A nanobody against 4a-hydroxytetrahydrobiopterin dehydratase

A surface that mixes hydrocarbon side chains, acidic groups and exposed backbone poses a chemical problem: covering hydrocarbon is favorable, but each polar group taken out of water needs a new partner. The site considered here, on 4a-hydroxytetrahydrobiopterin dehydratase from Gammaproteobacteria, was such a surface, and the binder was a 124-residue nanobody. All structures and binding outcomes below were computed, and none was measured.

Target sequence: MAISDLSFQSDPITVRIKPPQLDSFLPELSEWQIEGLSIASLVRDFRCDNFLGAMALAEKVSALAEKYNHHPELTITWGNLRVSWWTHTASGITSNDVYMAHQCDLMVQDN

Starting nanobody: QVQLQESGGGLVQAGGSLRLSCTTSGFTFEYFMMSWFRQAPGEEREFVGEISPAGSYTRYADSVKGRFTISRDNAKNTFYLQMNSLKTEDTAVYYCARAQRLGGSRNPKDHDPWGQGTQVTVSS

Here is the predicted structure of the unmutated complex.
């Protein structure tokens, strides 16, 4: 299954992504990391030119999050936006988090 | 609290085989790309190979391709390096490491944590 075949699931997901599914998405998620001790999340740092560039990118991610009603943690520092995705109802990473991570990557490619 | 421990190193004749193990604890092992590196005296750490979370993808340095095989057992939080057709130039301390990136990396700086290493010595 290719990452482009994913669709966002509007109903709450309670099942975390399985390793075979994760393997199938590796080529598309190569810049993302897994972090967290008790609750795992998908994390990527997006380098920017300055603080305003990071803010502008955060606003674009915010619009994406509102569109799907699924929201990340955002950390803005000078020249960097850190984006973290996870699903509360699954206490970890689900296919929706993979979907959102991919949408973030597509958004950065268009700019 | 995150721990990696290599085992299985030793002395072996050229042409021989050896199997290394890396046992892990303190993290969700099955979600991580895992890597083997090696370091000969006076050299920098050299990438040996990596294996994806489910084991469906492996990648090897050109110098070991076709001779070394990486596998993993997620139920045991362990992954392995099977070394066949060993050469004297394979002599090194072998390290296991957890990749920080989902897509893996040949760069030692993209790995944390590391095991303490196990010595492999190949005699002619």
């Amino acid at each position: 299954m290719a990452i482009s075949d994913l669709s966002f699931q509007s109903d709450p997901i309670t099942v975390r992504i399985k390793p075979p599914q994760l393997d199938s998405f590796l080529p598309e998620l190569s810049e993302w990391q897994i972090e967290g001790l008790s609750i795992a999340s998908l994390v990527r740092d997006f380098r920017c030119d300055n603080f305003l560039g990071a803010m502008a990118l955060a606003e674009k991610v915010s619009a994406l999050a509102e569109k799907y009603n699924h929201h990340p943690e955002l950390t803005i520092t000078w020249g960097n936006l850190r984006v973290s995705w996870w699903t509360h109802t699954a206490s970890g990473i689900t296919s929706n988090d993979v979907y959102m991570a991919h949408q973030c990557d597509l958004m950065v490619q268009d700019n | 609290q995150v721990q990696l421990q290599e085992s299985g190193g030793g002395l072996v004749q050229a042409g021989g085989s050896l199997r290394l193990s890396c046992t892990t604890s303190g993290f969700t092992f099955e979600y991580f790309m895992m890597s083997w590196f090696r370091q000969a005296p006076g050299e920098e750490r050299e990438f040996v190979g990596e294996i994806s979370p489910a084991g469906s993808y492996t990648r090897y340095a050109d110098s070991v391709k076709g001779r070394f095989t990486i596998s993993r057992d997620n139920a045991k939080n362990t992954f392995y390096l099977q070394m066949n057709s060993l050469k004297t130039e394979d002599t090194a301390v072998y390290y296991c490491a957890r990749a920080q990136r989902l897509g893996g990396s040949r760069n030692p700086k993209d790995h944390d944590p590391w095991g303490q290493g196990t010595q492999v010595t190949v005699s002619s």

Numbering runs sequentially along each chain and follows no antibody scheme. All three binding loops of the starting nanobody reached the target. In CDR1, Tyr31 lay against target Leu22 and Ile34 and hydrogen-bonded to the backbone of target Ile17. CDR2 gathered around Asp23 on a target helix. In CDR3, Leu102 sat among hydrophobic side chains, and Arg101 formed a salt bridge with target Glu31. Each mutant carried one substitution and was compared with the baseline, the best design so far.

The first mutant, A54N in CDR2, was predicted to bind worse than the starting design. Like alanine, asparagine touched target Pro19, Pro20 and Asp23 and bonded to Asp23 through its backbone. Elsewhere, binder Tyr31 and Gln100 gained contacts, but Arg101 lost its salt bridge. A polar amide may have been a poorer neighbor for the proline rings than a methyl group.

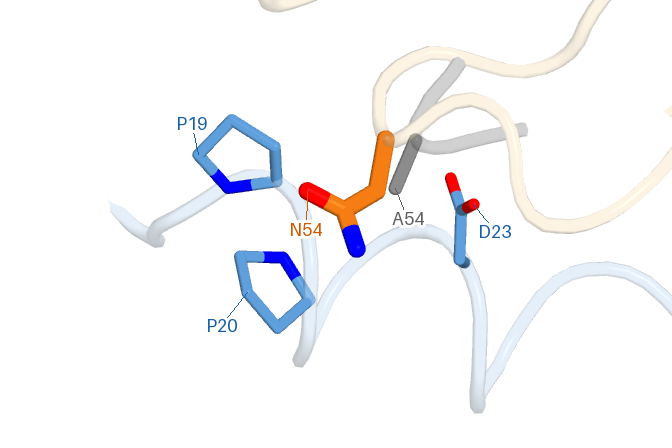
A54N beside target Pro19, Pro20 and Asp23, with the old side chain in gray, the new one in orange and target residues in blue. In every panel, a dashed line is a polar contact in that particular model; the text counts only contacts that most of the models share.

With S52K, also in CDR2, predicted affinity fell sharply. The serine hydroxyl had hydrogen-bonded to target Asp23. Lysine could in principle pair with that carboxylate, but the mutant could not be placed reliably on the target, so the cause remained uncertain.

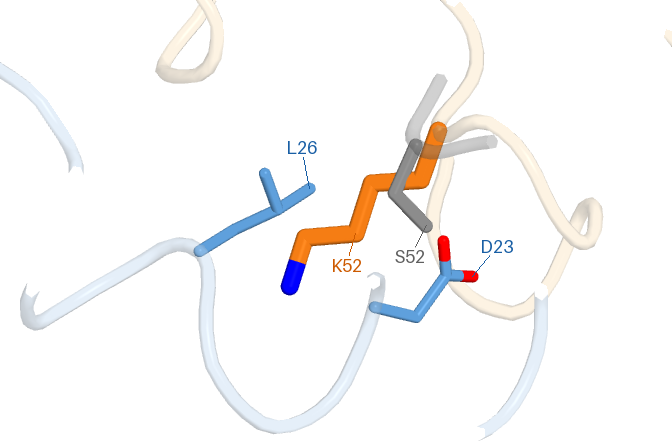
S52K, shown with target Asp23 and Leu26.

The CDR1 substitution F32Y scored about level with the baseline and was not kept. Either ring rested against target Ile34, and the added hydroxyl found no target partner. Binder Tyr31 lost its bond to the Ile17 backbone, while gains included a backbone bond between binder Gln100 and target Ile34, so the changes may have canceled.

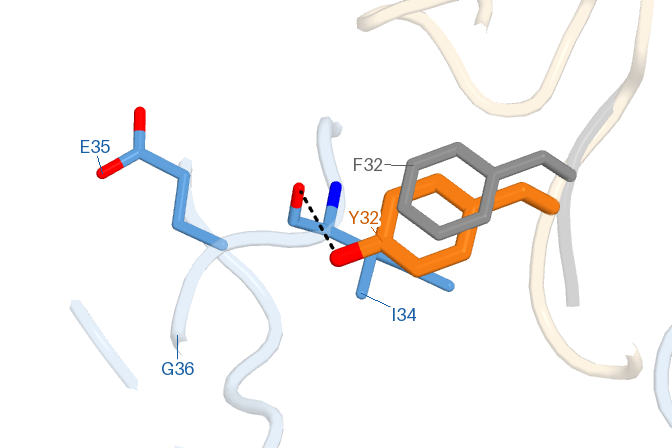
F32Y next to target Ile34, Glu35 and Gly36.

A54S weakened the modelled interaction. Serine kept alanine's contacts and added a side-chain hydrogen bond to target Asp23, but the backbones of binder Gly55 and Ser56 lost theirs to the same residue, and binder Tyr31 slipped off target Ile34. The new hydroxyl probably competed with an existing network, a reminder to judge a hydrogen bond together with what it displaces.

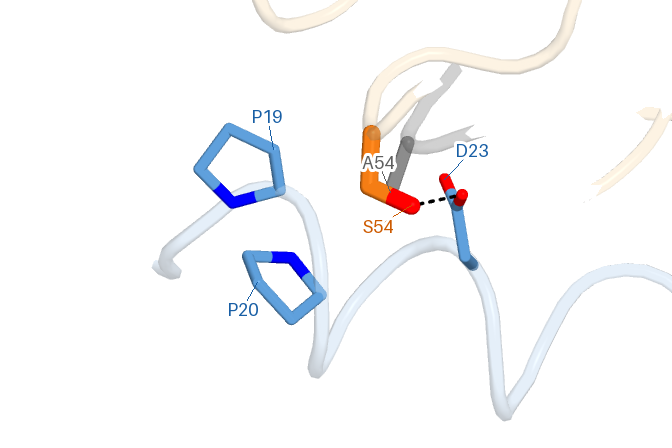
A54S near target Pro19, Pro20 and Asp23.

S52R scored far below the baseline. It removed the hydroxyl that had bonded to target Asp23, and no dependable bound arrangement emerged. Together with the lysine result, this suggested that a long, flexible cation did not suit the position, despite the acid nearby.

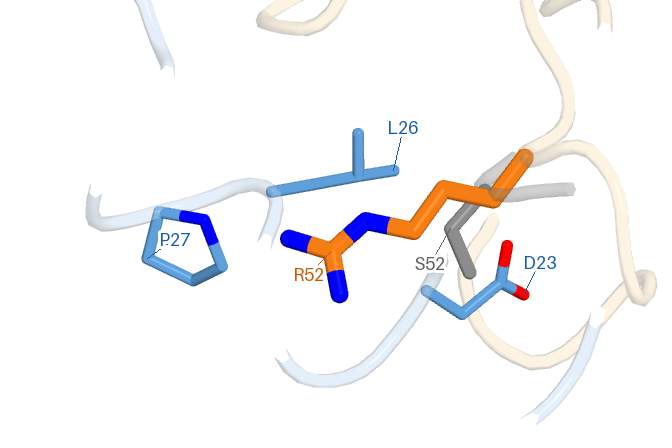
S52R with the target's Asp23, Leu26 and Pro27.

Predicted affinity rose with S52Y, which became the new baseline. Tyrosine gave up serine's hydrogen bond and lay against target Asp23 and Leu26. Binder Pro53 also reached Leu26, and binder Gly103 formed a backbone bond with target Ser30, although Leu102 lost touch with target Leu22. Size alone therefore did not explain the lysine and arginine results. A flat, neutral ring plausibly covered enough nonpolar surface to repay the lost bond.

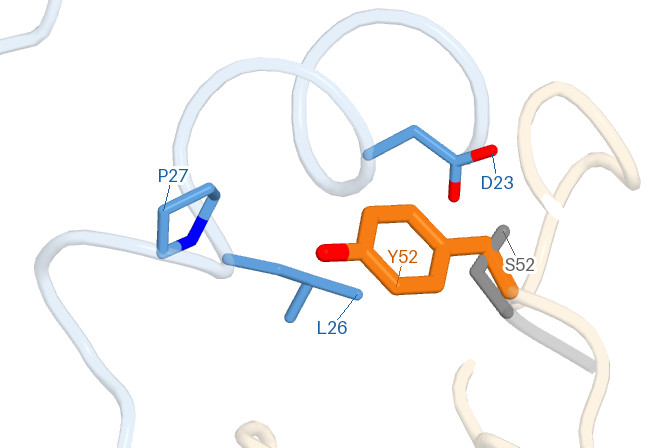
S52Y with the target's Asp23, Leu26 and Pro27.

On this new baseline, L102Y in CDR3 lowered predicted affinity. Leucine had nestled among target Leu26, Leu29, Trp32 and Ile34. Tyrosine kept the backbone bond to Trp32 and reached target Leu42, but it no longer packed against Trp32, and binder Tyr31 and Pro53 each lost a contact. The longer, rigid side chain seemed to fit this hydrophobic patch less well.

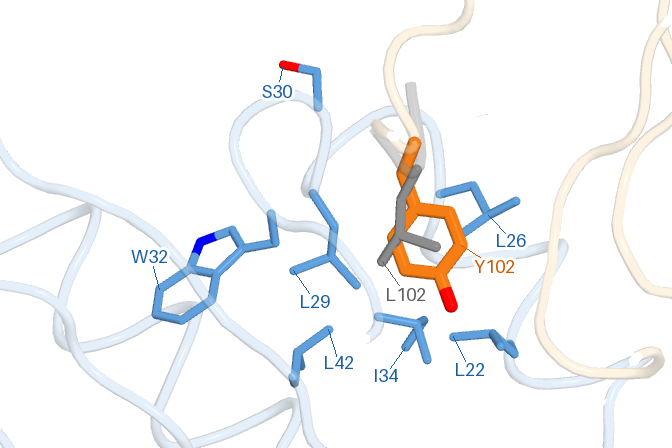
L102Y among target residues including Leu26, Leu29, Trp32, Ile34 and Leu42.

The Y31N mutant was predicted to bind far worse. In the baseline, this CDR1 tyrosine touched target Ile17, Leu22, Ile34 and Ala40 while hydrogen-bonding to the Ile17 backbone. Asparagine yielded no trustworthy complex. It was probably too short and polar to replace a ring that both covered hydrocarbon and carried a hydroxyl to the backbone.

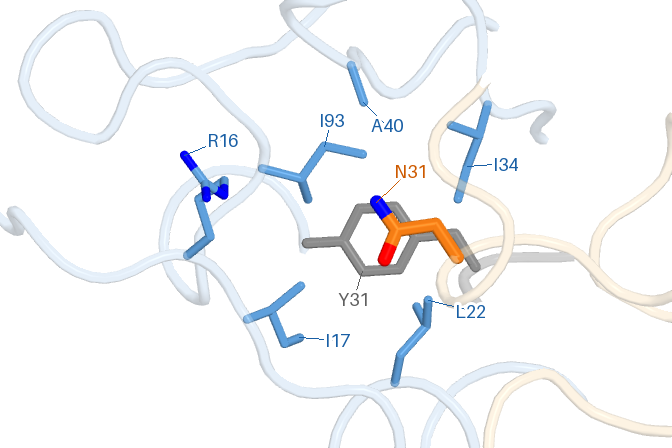
Y31N amid target Arg16, Ile17, Leu22, Ile34, Ala40 and Ile93.

G55Y, in CDR2, made the modelled interaction much weaker. Glycine had bonded to target Asp23 through its backbone, and with tyrosine the nanobody's placement became uncertain. Glycine can adopt backbone angles that strain other residues, so the loop may have needed it to turn around Asp23.

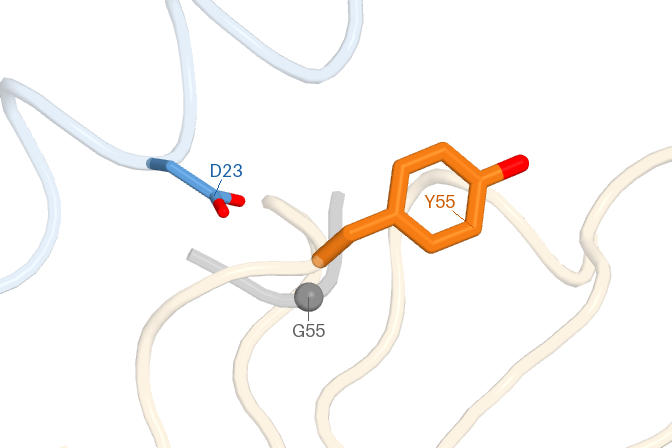
G55Y laid onto the earlier design's pose, with target Asp23.

One residue along, S56R brought a large fall in predicted affinity. Serine had held target Asp23 through both backbone and hydroxyl, whereas arginine only leaned on target Pro20. The backbone bonds of binder Gly55 and Gly103 were lost too, and new contacts from binder Met33 and Leu102 did not compensate. Close hydrogen bonding to Asp23 apparently mattered more than opposite charge.

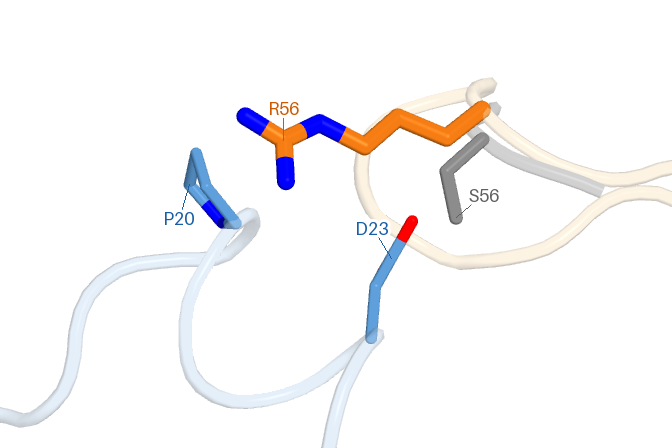
S56R alongside target Pro20 and Asp23.

G55K scored far below the baseline. No reliable complex showed what became of glycine's backbone bond to target Asp23. Side chains as different as tyrosine and lysine had now fared alike here, which pointed to loop geometry or lack of room as the likely cause.

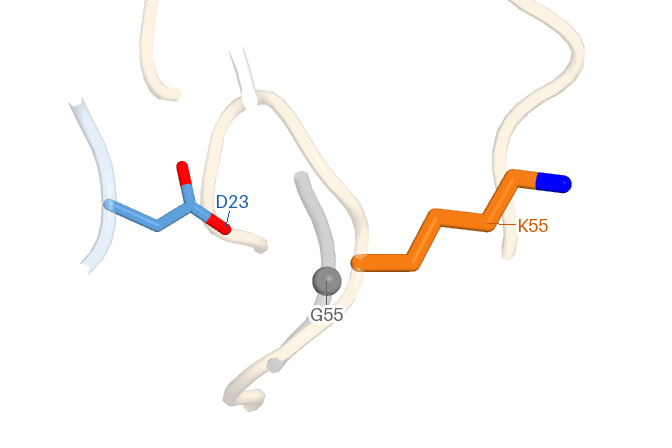
G55K, shown with target Asp23.

The CDR3 mutant G103R was predicted to bind better and was carried forward with Tyr52. Glycine had offered only a backbone bond to target Ser30. Arginine lay along Ser30 and formed a salt bridge with target Glu31, while binder Met33 came into contact with target Leu26. The positive charge probably helped because it could reach an acid without disrupting the surrounding interface.

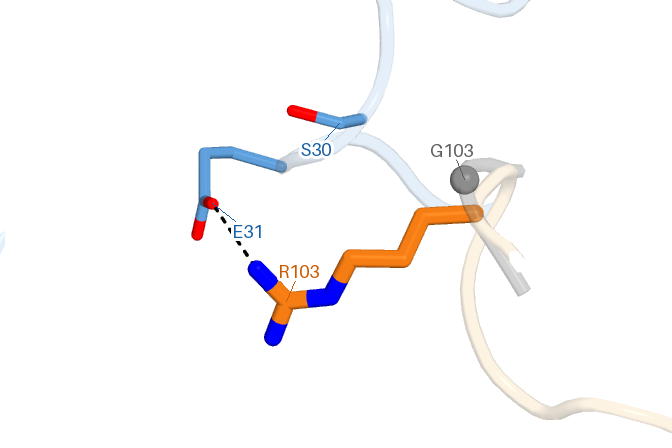
G103R beside target Ser30 and Glu31.

With M33I in CDR1, the modelled interaction got stronger, and this substitution joined the baseline. Methionine and isoleucine both touched target Leu26, so the contacts did not explain the gain. One possibility was that the branched, less flexible isoleucine gave up less freedom on binding.

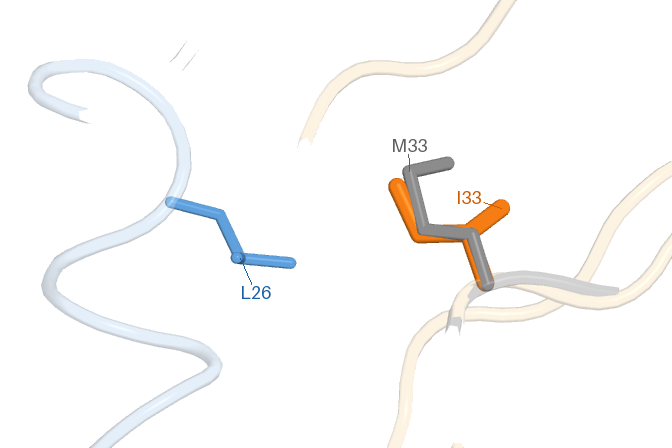
M33I next to target Leu26.

Predicted affinity was much lower for P53G. The CDR2 proline had rested against target Leu22, Asp23 and Leu26, whereas glycine made only a backbone bond to Asp23. Binder Ser56 also lost its hydrogen bonds to Asp23, and Tyr31 left target Ala40. Proline likely supplied both nonpolar surface and a stiff backbone that positioned its neighbors.

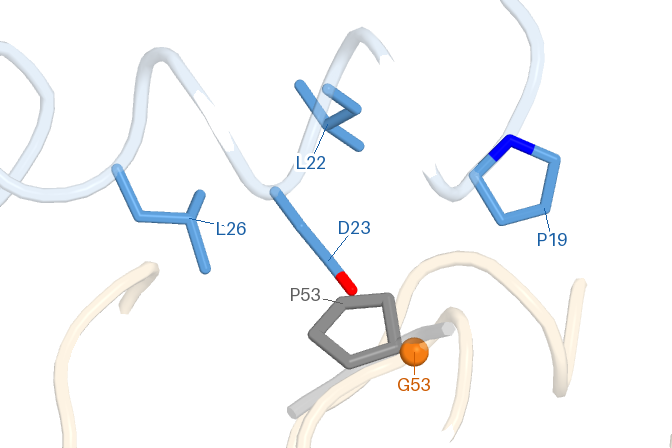
P53G facing target Pro19, Leu22, Asp23 and Leu26.

P53H was also predicted to bind far worse. Proline's contacts with the target helix gave way to a complex too uncertain to interpret. Since neither a smaller nor a larger residue could stand in, proline's particular shape appeared to matter.

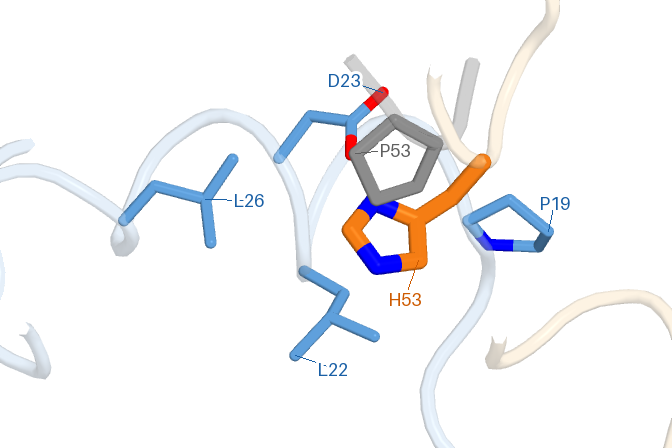
P53H facing target Pro19, Leu22, Asp23 and Leu26.

S56A scored below the baseline. The substitution removed only a hydroxyl, yet the backbone bond to target Asp23 vanished along with the side-chain bond, leaving alanine without lasting contact. Binder Tyr52 also drew away from Asp23, and Pro53 from target Leu22. As the arginine mutant had suggested, the hydroxyl seemed to help seat the whole loop.

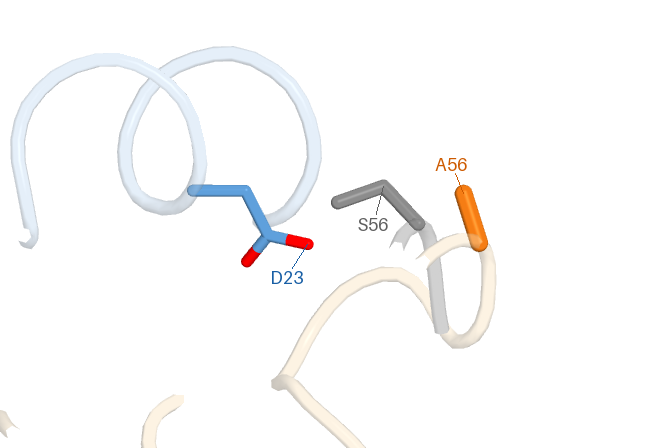
S56A near target Asp23.

For L102H, predicted affinity fell steeply. Leucine had combined hydrophobic packing with a backbone bond to target Trp32, and histidine left no credible binding geometry. With tyrosine also disfavored, the patch seemed to prefer an aliphatic side chain to a ring bearing polar atoms, which are costly to bury.

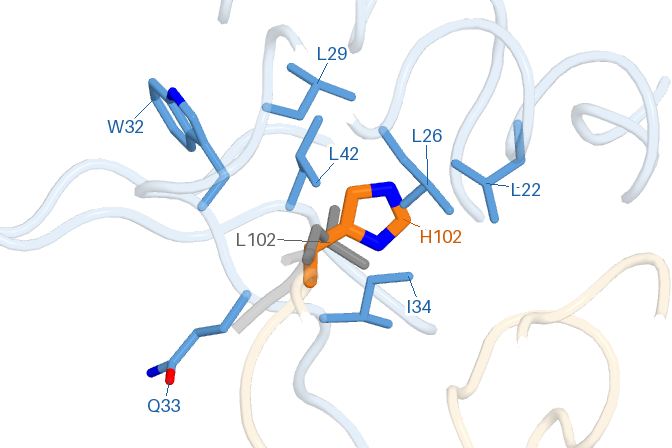
L102H among target residues including Leu26, Leu29, Trp32 and Ile34.

A54M greatly weakened the modelled interaction. Alanine had fitted against target Pro19, Pro20 and Asp23, but the methionine mutant could not be positioned with confidence. Because methionine is nonpolar, polarity alone could not account for the losses at this position. Serine, asparagine and methionine all exceed alanine in size, suggesting little spare room.

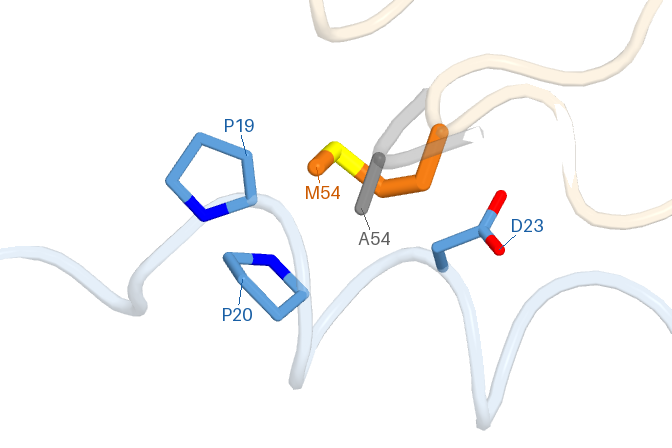
A54M beside target Pro19, Pro20 and Asp23.

The best design overall combined S52Y, G103R and M33I. It was predicted to bind far better than the starting nanobody, and its interface was modelled with confidence.

Final nanobody: QVQLQESGGGLVQAGGSLRLSCTTSGFTFEYFIMSWFRQAPGEEREFVGEIYPAGSYTRYADSVKGRFTISRDNAKNTFYLQMNSLKTEDTAVYYCARAQRLRGSRNPKDHDPWGQGTQVTVSS

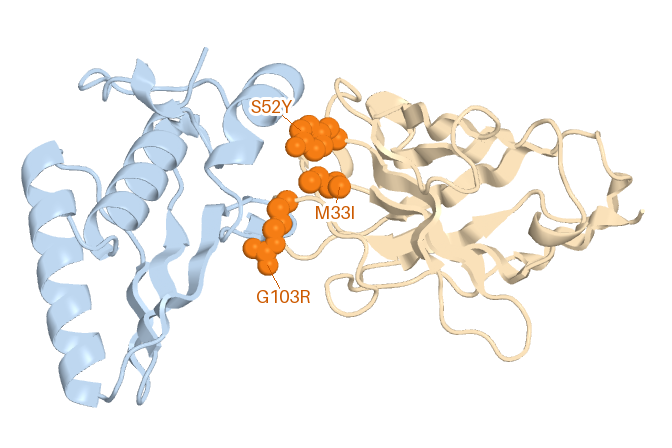
The final complex, with the target in pale blue, the nanobody in pale orange and the side chains that differ from the start as orange spheres.

Over the target's hydrophobic surface, the predictions favored closely fitted side chains on the binder: Tyr31 to cover target Leu22 and Ile34 and bond to the Ile17 backbone, and an aliphatic Leu102 against target Leu26, Leu29, Trp32 and Ile34. Around target Leu26 they preferred an aromatic Tyr52, a branched Ile33 and a rigid Pro53. Binder position 32 accepted phenylalanine or tyrosine about equally.

The target's acids called for different treatment. For Glu31, the predictions favored a salt bridge from binder Arg103. For Asp23, they favored a compact, neutral CDR2, with hydrogen bonds from the Ala54 backbone and from Ser56, and with glycine kept at 55 even though its own bond was absent from the final model. They disfavored long cations at binder positions 52, 55 and 56, larger residues at 54 or 55, rings with polar atoms at 102, and the loss of the Tyr31 ring, the Pro53 ring or the Ser56 hydroxyl.